Side-chain variation in a minibinder against a MobC family relaxosome protein

Target sequence: MSEQHNMSSHLSDKQPNRKDSRQINFRVSEQDYLKLSQSAKTLNMSVPAFVKKKAQGARIVAPKIGAKEAQELARQLAKIGGNLNQLTKHANQGGNVPAQALQELQSEVAKIWQQLT

Starting binder sequence: SRMLEETRFFMRKFPQSEQLNSTLARLVALVAIVAPESRAMAREILEEIIETSELESIIEQARDYLEQVKALS

Modelled complex:
């Protein structure tokens, strides 16, 4: 029974009360399980969490962002857009991308990324 | 979108800067998440990165983001 490892904790054992009310059960080959396990380990996730994330990624629902959060995201993106425009003007004048400006851009993009993921 | 056009310009002008291109690829993905009207252009930019970048790390990042952007639509 090559499929019983992690998935059997959802199939055979009674679990504590969970915030998620529905359970999905399926079997995979041992080879597929090992591939899933390796991918999950690379991302520091459990196998069920990794599979759930990948399946949810295939059917993406538009983010539910409140009006105030959407306004803040728009402000953050506008700031990034302005910084990028200034860097473009500098580059067109023959200059290089300053290291500090690149680090600031990277930091601002990372902030938004963390808020959405 | 103007942001995506400027992003494309920068990536073409500095194709060897790993830090810059990694940051810009992530920005392209962010715009696709928050602005559905920009998803087509975001896909085009990510496809261009995959086809033209000499940096394997950037190609792999762009492949991952392209799959995610395609799943949005």
């Amino acid at each position: 029974m090559s499929e019983q490892h992690n998935m059997s904790s959802h199939l055979s054992d009674k679990q504590p009360n969970r915030k998620d009310s529905r359970q999905i059960n399926f079997r995979v080959s041992e080879q597929d399980y090992l591939k899933l396990s390796q991918s999950a380990k690379t991302l520091n996730m459990s196998v069920p969490a990794f599979v759930k994330k990948k399946a949810q990624g295939a059917r993406i629902v538009a983010p539910k962002i409140g009006a105030k959060e959407a306004q803040e995201l728009a402000r953050q993106l506008a700031k990034i857009g302005g910084n990028l425009n200034q860097l473009t003007k500098h580059a067109n004048q023959g200059g290089n991308v300053p290291a500090q400006a690149l680090q600031e851009l990277q930091s601002e993009v990372a902030k938004i990324w963390q808020q959405l993921t | 979108s103007r942001m995506l056009e400027e992003t494309r310009f920068f990536m073409r002008k500095f194709p060897q800067s790993e830090q810059l291109n990694s940051t810009l690829a992530r920005l392209v993905a962010l715009v696709a998440i928050v602005a559905p009207e920009s998803r087509a252009m975001a896909r085009e930019i990510l496809e261009e990165i995959i086809e033209t970048s000499e940096l394997e790390s950037i190609i792999e990042q762009a492949r991952d983001y392209l799959e995610q952007v395609k799943a949005l639509s």

The target is a MobC family plasmid mobilization relaxosome protein from the Terrabacteria group, and the binder is a helical miniprotein of 73 residues. The site is largely nonpolar and spans two helical stretches of the target. Binder helix 1 lies along target Leu77, Leu84, Leu87, Thr88 and Ala91, and the loop after it reaches target Val97. Binder helix 2 follows the target from Leu102 to Trp113, where helix 4 also makes contact.

All structures and binding outcomes here are computed predictions, with no affinity measurements behind them. Each step introduces one or two mutations into the parent sequence, meaning the best binder up to that point, and is judged against it.

The first step is Phe10Tyr, in binder helix 1, where the phenylalanine rests against target Leu84, Leu87, Thr88 and Ala91. The mutation is expected to weaken the complex. The variant cannot be placed reliably on the target, so its contacts are unknown. Tyrosine adds only a hydroxyl, which suggests that extra length or polarity is unwelcome on this mostly nonpolar patch. Phe10 stays.

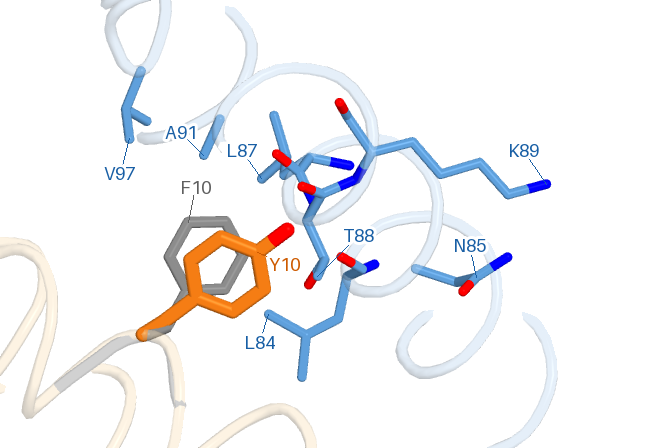
Phe10Tyr overlaid on the parent pose near target Leu84, Leu87, Thr88 and Ala91, with the old side chain gray, the new one orange and target residues blue. Each close-up shows one of several predicted models, with close polar atoms joined by dashes; the description keeps to bonds found in a majority of the models.

Met3Phe+Thr23Leu alters two binder helices. Met3, in helix 1, contacts target Leu77, while Thr23, in helix 2, sits against target Leu105, Gln106 and Val109. Predicted binding is much weaker than for the parent sequence, and no dependable arrangement of the complex emerges. Both replacements add bulk and could crowd the interface, but this step cannot apportion the loss. Neither is kept.

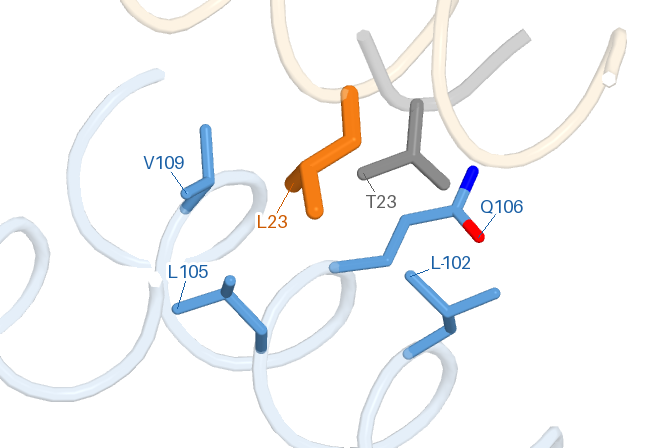
Thr23Leu with target Leu102, Leu105, Gln106 and Val109.

Leu30Phe lies further along helix 2, where the leucine meets target Val109, Ile112 and Trp113. For this mutation, the model expects binding to fall sharply. The binder's position becomes uncertain, plausibly because a broad, rigid ring cannot fit the space that holds an aliphatic side chain. The parent sequence stands.

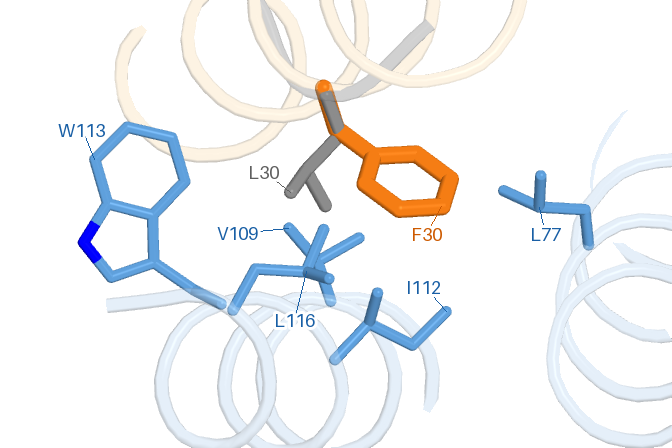
Leu30Phe superimposed on the parent pose, among target Val109, Ile112, Trp113 and Leu116.

Leu30Ile exchanges the same leucine, lodged against target Val109, Ile112 and Trp113, for its isomer. This is expected to strengthen the complex greatly. Ile30 keeps those partners and adds target Leu116, which binder Val34 now touches as well. Since size and hydrophobicity hardly change, shape is the likely cause: branching closer to the backbone may let helix 2 settle more snugly. Leu30Ile enters the parent sequence.

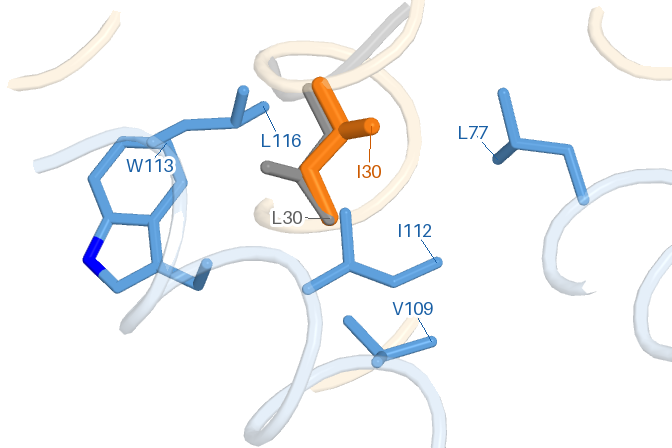
Leu30Ile among target Val109, Ile112, Trp113 and Leu116.

In Thr7Ser+Ile33Lys, the threonine of helix 1 only grazes target Leu84, and the isoleucine of helix 2 leans on target Leu116. The computed binding call is improved relative to the parent sequence. Ser7 remains marginal, whereas Lys33 lies against both Trp113 and Leu116 of the target; binder Phe14 loses its contact with target Ala91. A lysine can lay its methylene groups along an indole ring while keeping its charge in water, which may help here, although neither mutation is tested alone. Both are carried forward.

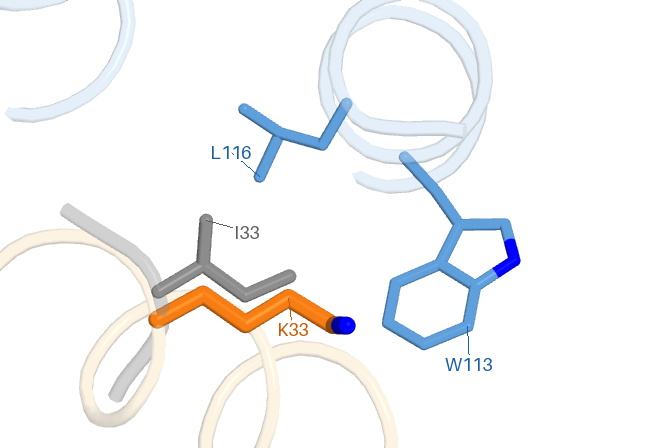
Ile33Lys beside target Trp113 and Leu116.

Gln19Ala shortens a helix 2 residue that touches target Leu102 and Gln106 and forms a hydrogen bond with the latter. The model expects binding to hold at about the same level. Ala19 scarcely reaches either residue and the hydrogen bond is gone. That bond may be worth little in competition with water, or alanine's preference for helices may offset its loss. The parent sequence retains Gln19.

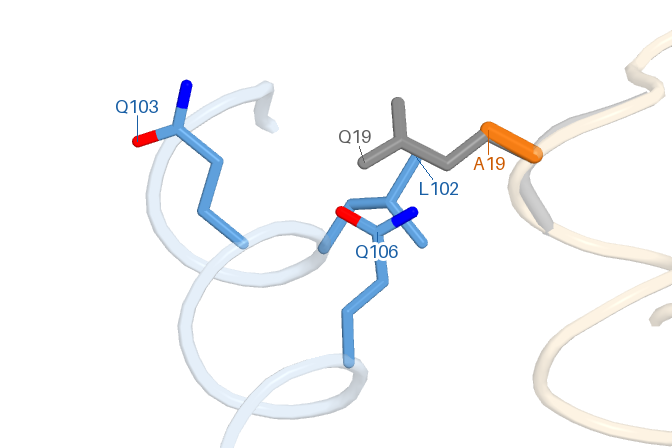
Gln19Ala facing target Leu102, Gln103 and Gln106.

Gln19Met+Val34Glu replaces the same glutamine, with its bond to target Gln106, along with the helix 2 valine that contacts target Leu116. The pair is expected to weaken the complex severely, and it yields no trustworthy bound structure. Because position 19 tolerates alanine, suspicion falls on a carboxylate placed beside a target leucine, but an effect of methionine cannot be excluded. Both are set aside.

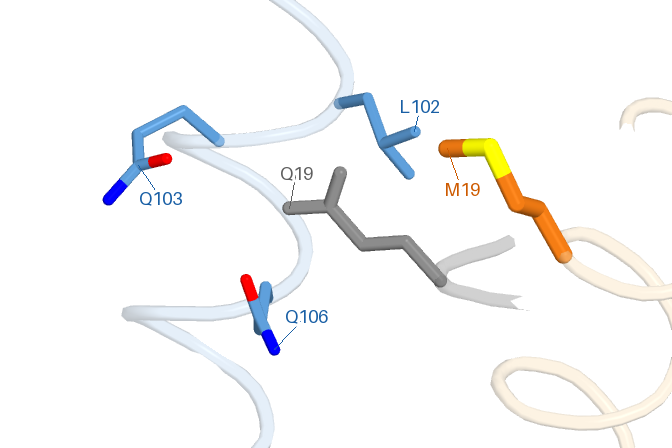
Gln19Met laid onto the parent pose, near target Leu102, Gln103 and Gln106.

Glu6Phe concerns helix 1, where the glutamate lies against target Leu84 and Asn85. Binding is predicted to be far weaker than for the parent sequence, and the geometry of the complex is unresolved. Although a phenyl ring might suit the leucine, it offers no good hydrogen-bonding partner to the asparagine and may be too wide for this position. Glu6 remains.

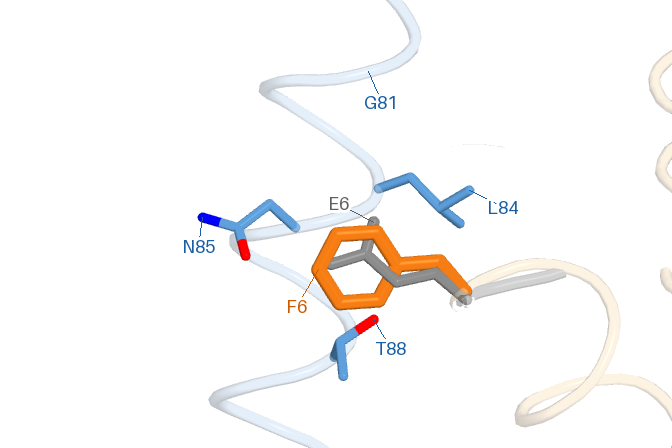
Glu6Phe overlaid on the parent pose, with target Gly81, Leu84, Asn85 and Thr88.

Ser7Asp+Phe10Lys puts two charges into helix 1. Ser7 brushes target Leu84, and Phe10 at this stage contacts target Leu84, Leu87, Thr88, Ala91 and Val97. The model expects binding to fall steeply and cannot settle on a placement. Burying a lysine charge among those residues would probably be costly, though aspartate, a poor helix former, may contribute. Neither mutation is adopted.

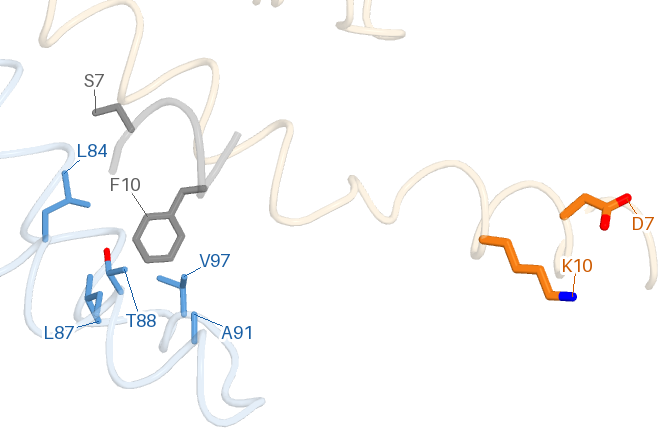
Ser7Asp+Phe10Lys superimposed on the parent pose, with target Leu84, Leu87, Thr88, Ala91 and Val97.

Phe10Trp presents a larger ring to that same patch, from target Leu84 to Val97. It is expected to weaken the complex. Trp10 contacts target Leu87, Thr88 and Ala91 and gains a hydrogen bond to Thr88, but gives up Leu84 and Val97. Binder Glu6, Phe9 and Lys13 also part from target Asn85, Thr88 and Ala91, respectively. The indole seems to hold its neighbors away from the target, at a cost the new bond does not repay. The parent sequence is unchanged.

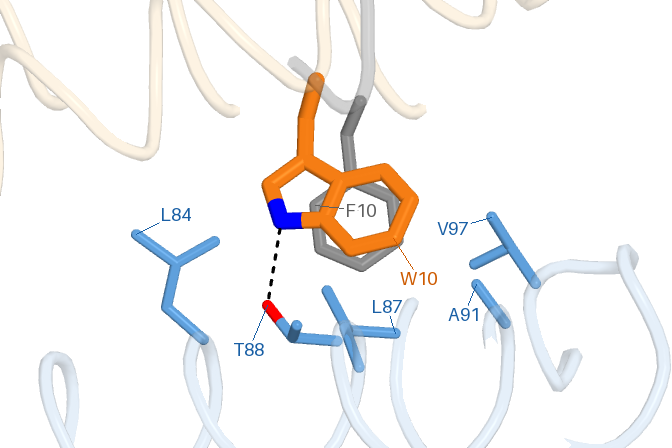
Phe10Trp against target Leu84, Leu87, Thr88, Ala91 and Val97.

Glu6Gln+Phe14Tyr changes the glutamate beside target Leu84 and Asn85 and the loop phenylalanine beside target Asn96 and Val97. The predicted binding call is essentially unchanged. Gln6 stays on target Leu84 and hydrogen-bonds to Asn85, while Tyr14 stays on target Val97 and bonds to the backbone of Gly95. Binder Met3 gains target Ile80, and binder Phe9 loses target Thr88. The new hydrogen bonds may simply replace bonds to water, or the two mutations may offset each other. The pair is not carried forward.

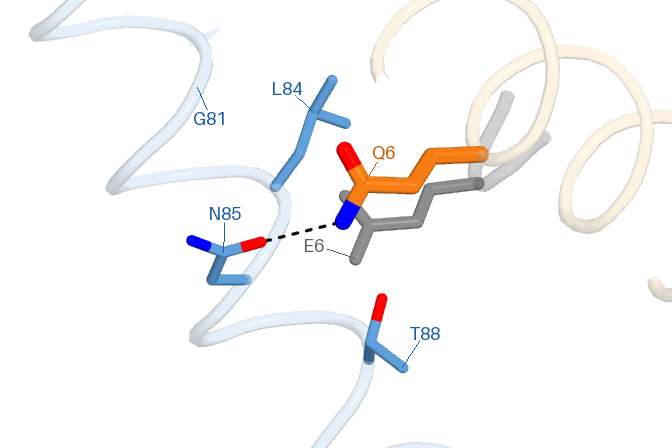
Glu6Gln near target Gly81, Leu84, Asn85 and Thr88.

Thr23Leu now appears alone, replacing the threonine that meets target Leu105, Gln106 and Val109. The model expects binding to fall. Leu23 keeps target Leu105 and Gln106 but trades Val109 for Leu102, as though the longer side chain must turn out of the space threonine fills. It may therefore explain part of the loss predicted for Met3Phe+Thr23Leu, although the parent sequence has since changed. Thr23 is retained.

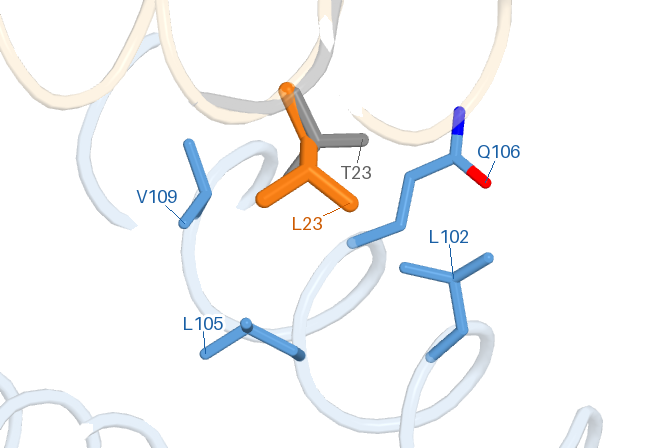
Thr23Leu alongside target Leu102, Leu105, Gln106 and Val109.

Arg26Gln removes a positive charge from helix 2, where the arginine lies across target Val109 and Trp113. It is expected to leave the complex about as stable as before. Gln26 contacts the same residues, suggesting that the aliphatic stem matters more here than the charged tip. Arg26 stays in the parent sequence.

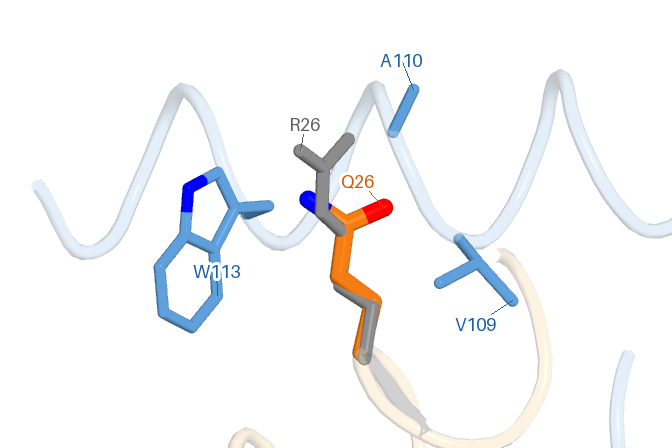
Arg26Gln next to target Val109, Ala110 and Trp113.

Ser17Phe lies in the loop between binder helices 1 and 2, where serine makes only glancing contact with target Leu102. Computed binding is greatly weakened relative to the parent sequence, with no reliable structure for the complex. So slight an original contact does not explain the result; the ring may collide with the target, or the loop may need a small polar residue to keep its shape. The mutation is dropped.

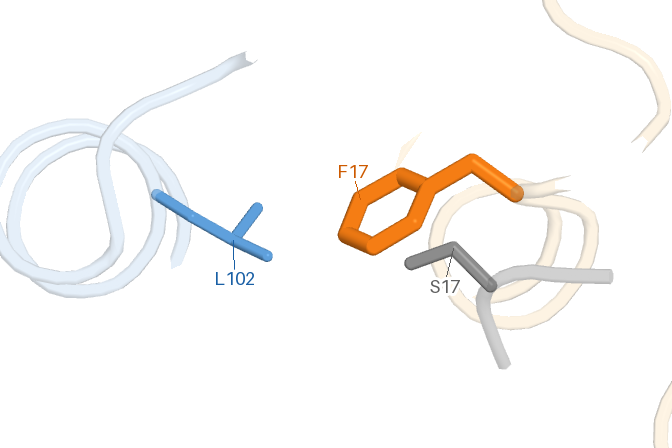
Ser17Phe laid onto the parent pose beside target Leu102.

Ile30Asp substitutes a short acid for the helix 2 isoleucine seated among target Val109, Ile112, Trp113 and Leu116. The model expects a large fall in binding and leaves the binder's orientation in doubt. Aspartate would presumably both forfeit hydrophobic packing and bring an unpaired charge into a nonpolar cluster. Ile30 is kept.

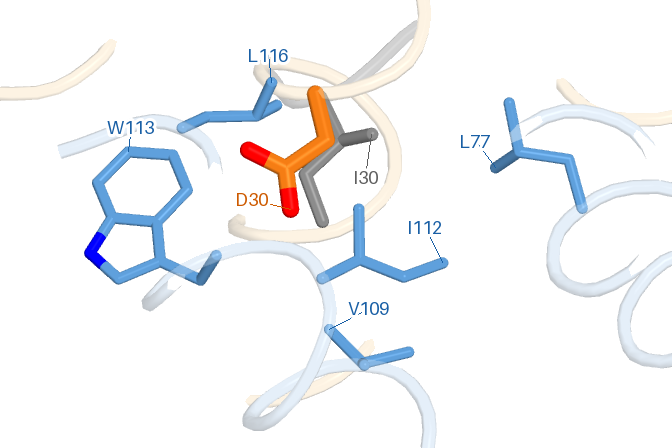
Ile30Asp overlaid on the parent pose, among target Val109, Ile112, Trp113 and Leu116.

Glu6Ser+Lys13Ile changes two helix 1 residues, the first touching target Leu84 and Asn85 and the second target Ala91. Together they are expected to weaken the complex greatly, and new contacts cannot be assigned with confidence. Serine may be too short to reach the asparagine, and isoleucine too rigid to stand in for lysine, but their effects are not separated. Neither is retained.

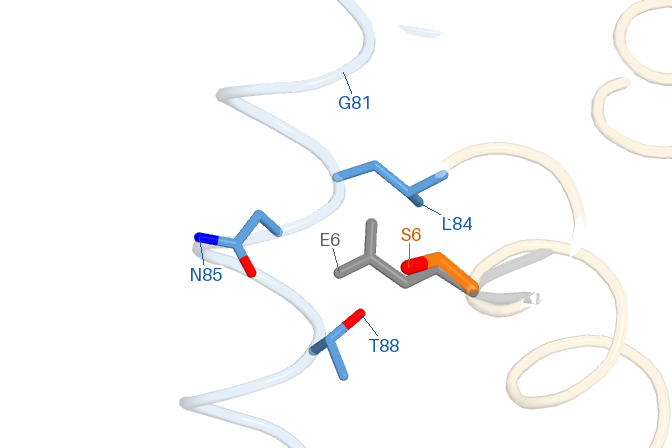
Glu6Ser superimposed on the parent pose, near target Gly81, Leu84, Asn85 and Thr88.

Glu6Ser+Arg26Leu combines the same change beside target Leu84 and Asn85 with replacement of the arginine on target Val109 and Trp113. Predicted binding is weakened relative to the parent sequence. Ser6 touches only target Leu84, while Leu26 keeps the arginine's partners and adds target Leu43. Binder Gln19 gains a hydrogen bond to target Gln103, but binder Tyr65 leaves target Trp113. The lost contacts may outweigh the new ones. Both pairs containing Glu6Ser fare poorly, which casts doubt on serine without isolating it, and this pair too is discarded.

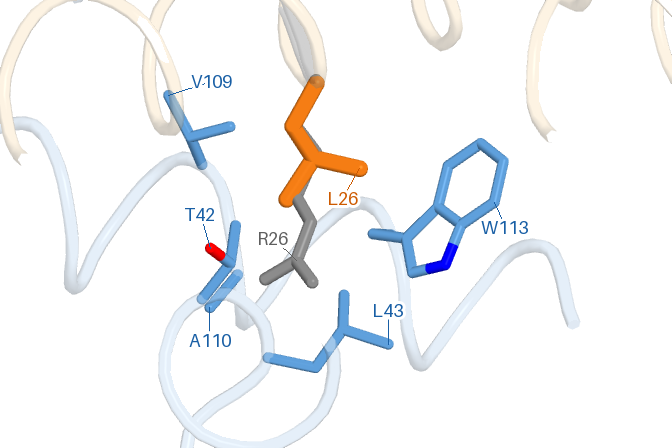
Arg26Leu with the parent binder laid onto the new pose, near target Leu43, Val109, Ala110 and Trp113.

Thr23Ala trims the helix 2 residue facing target Leu105, Gln106 and Val109 to a methyl group. For this mutation, the model expects binding to fall sharply, and no well-defined complex results. Alanine probably leaves a gap. Taken with the leucine result, this points to a space closely matched to threonine's compact, branched shape, so Thr23 again stays.

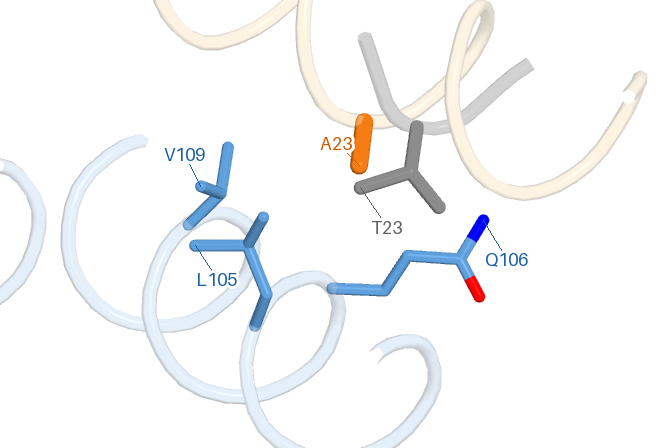
Thr23Ala facing target Leu105, Gln106 and Val109.

Phe10Leu puts an aliphatic side chain in place of the helix 1 ring that spans target Leu84, Leu87, Thr88, Ala91 and Val97. It is expected to strengthen the complex. Leu10 itself rests only on target Leu87, but its neighbors gain: binder Glu6 hydrogen-bonds to target Asn85, binder Phe9 reaches target Asn92, and binder Phe14 recovers target Ala91. A smaller nonpolar residue appears to let the whole helix seat better, consistent with the losses predicted for the larger tyrosine and tryptophan. The mutation is kept.

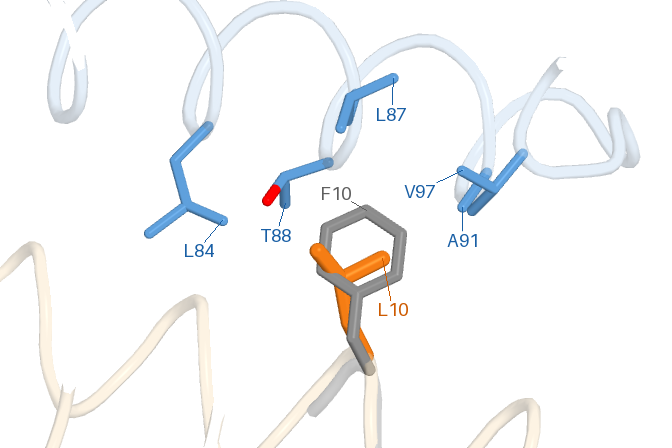
Phe10Leu with target Leu84, Leu87, Thr88, Ala91 and Val97.

The best design overall is Thr7Ser+Phe10Leu+Leu30Ile+Ile33Lys. It is predicted to bind far better than the starting binder, and its interface is modelled with confidence.

Final binder sequence: SRMLEESRFLMRKFPQSEQLNSTLARLVAIVAKVAPESRAMAREILEEIIETSELESIIEQARDYLEQVKALS

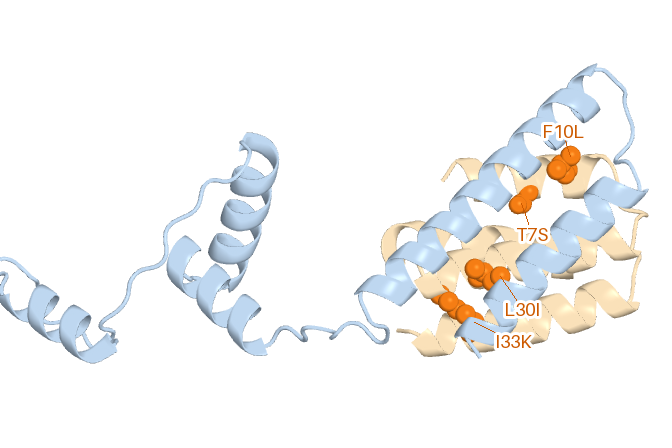
The whole final complex, with the target pale blue, the binder pale orange and the side chains that differ from the start shown as orange spheres.

The predictions favor a binder whose two contact helices match the target's nonpolar surface closely in size and shape, with binder positions 10, 23 and 30 the clearest anchors. Position 30 does best with isoleucine against target Val109, Ile112, Trp113 and Leu116, and poorly with phenylalanine or aspartate. Position 10 favors a medium-sized nonpolar residue, leucine, over the aromatic rings. Position 23 favors threonine over both the smaller alanine and the larger leucine.

Around these anchors, the favored design covers target Trp113 with the long side chains of binder Arg26 and Lys33, supported by Ala29, Tyr65 and Gln68. Binder position 6 appears to suit a polar residue long enough to reach target Asn85, either glutamate or glutamine. The hydrogen bond from binder Gln19 and the charge on Arg26 each seem dispensable. The predictions argue against phenylalanine at binder positions 6 and 17, against charges directed into the nonpolar patches, and against bulk that gains a hydrogen bond at the expense of neighboring contacts.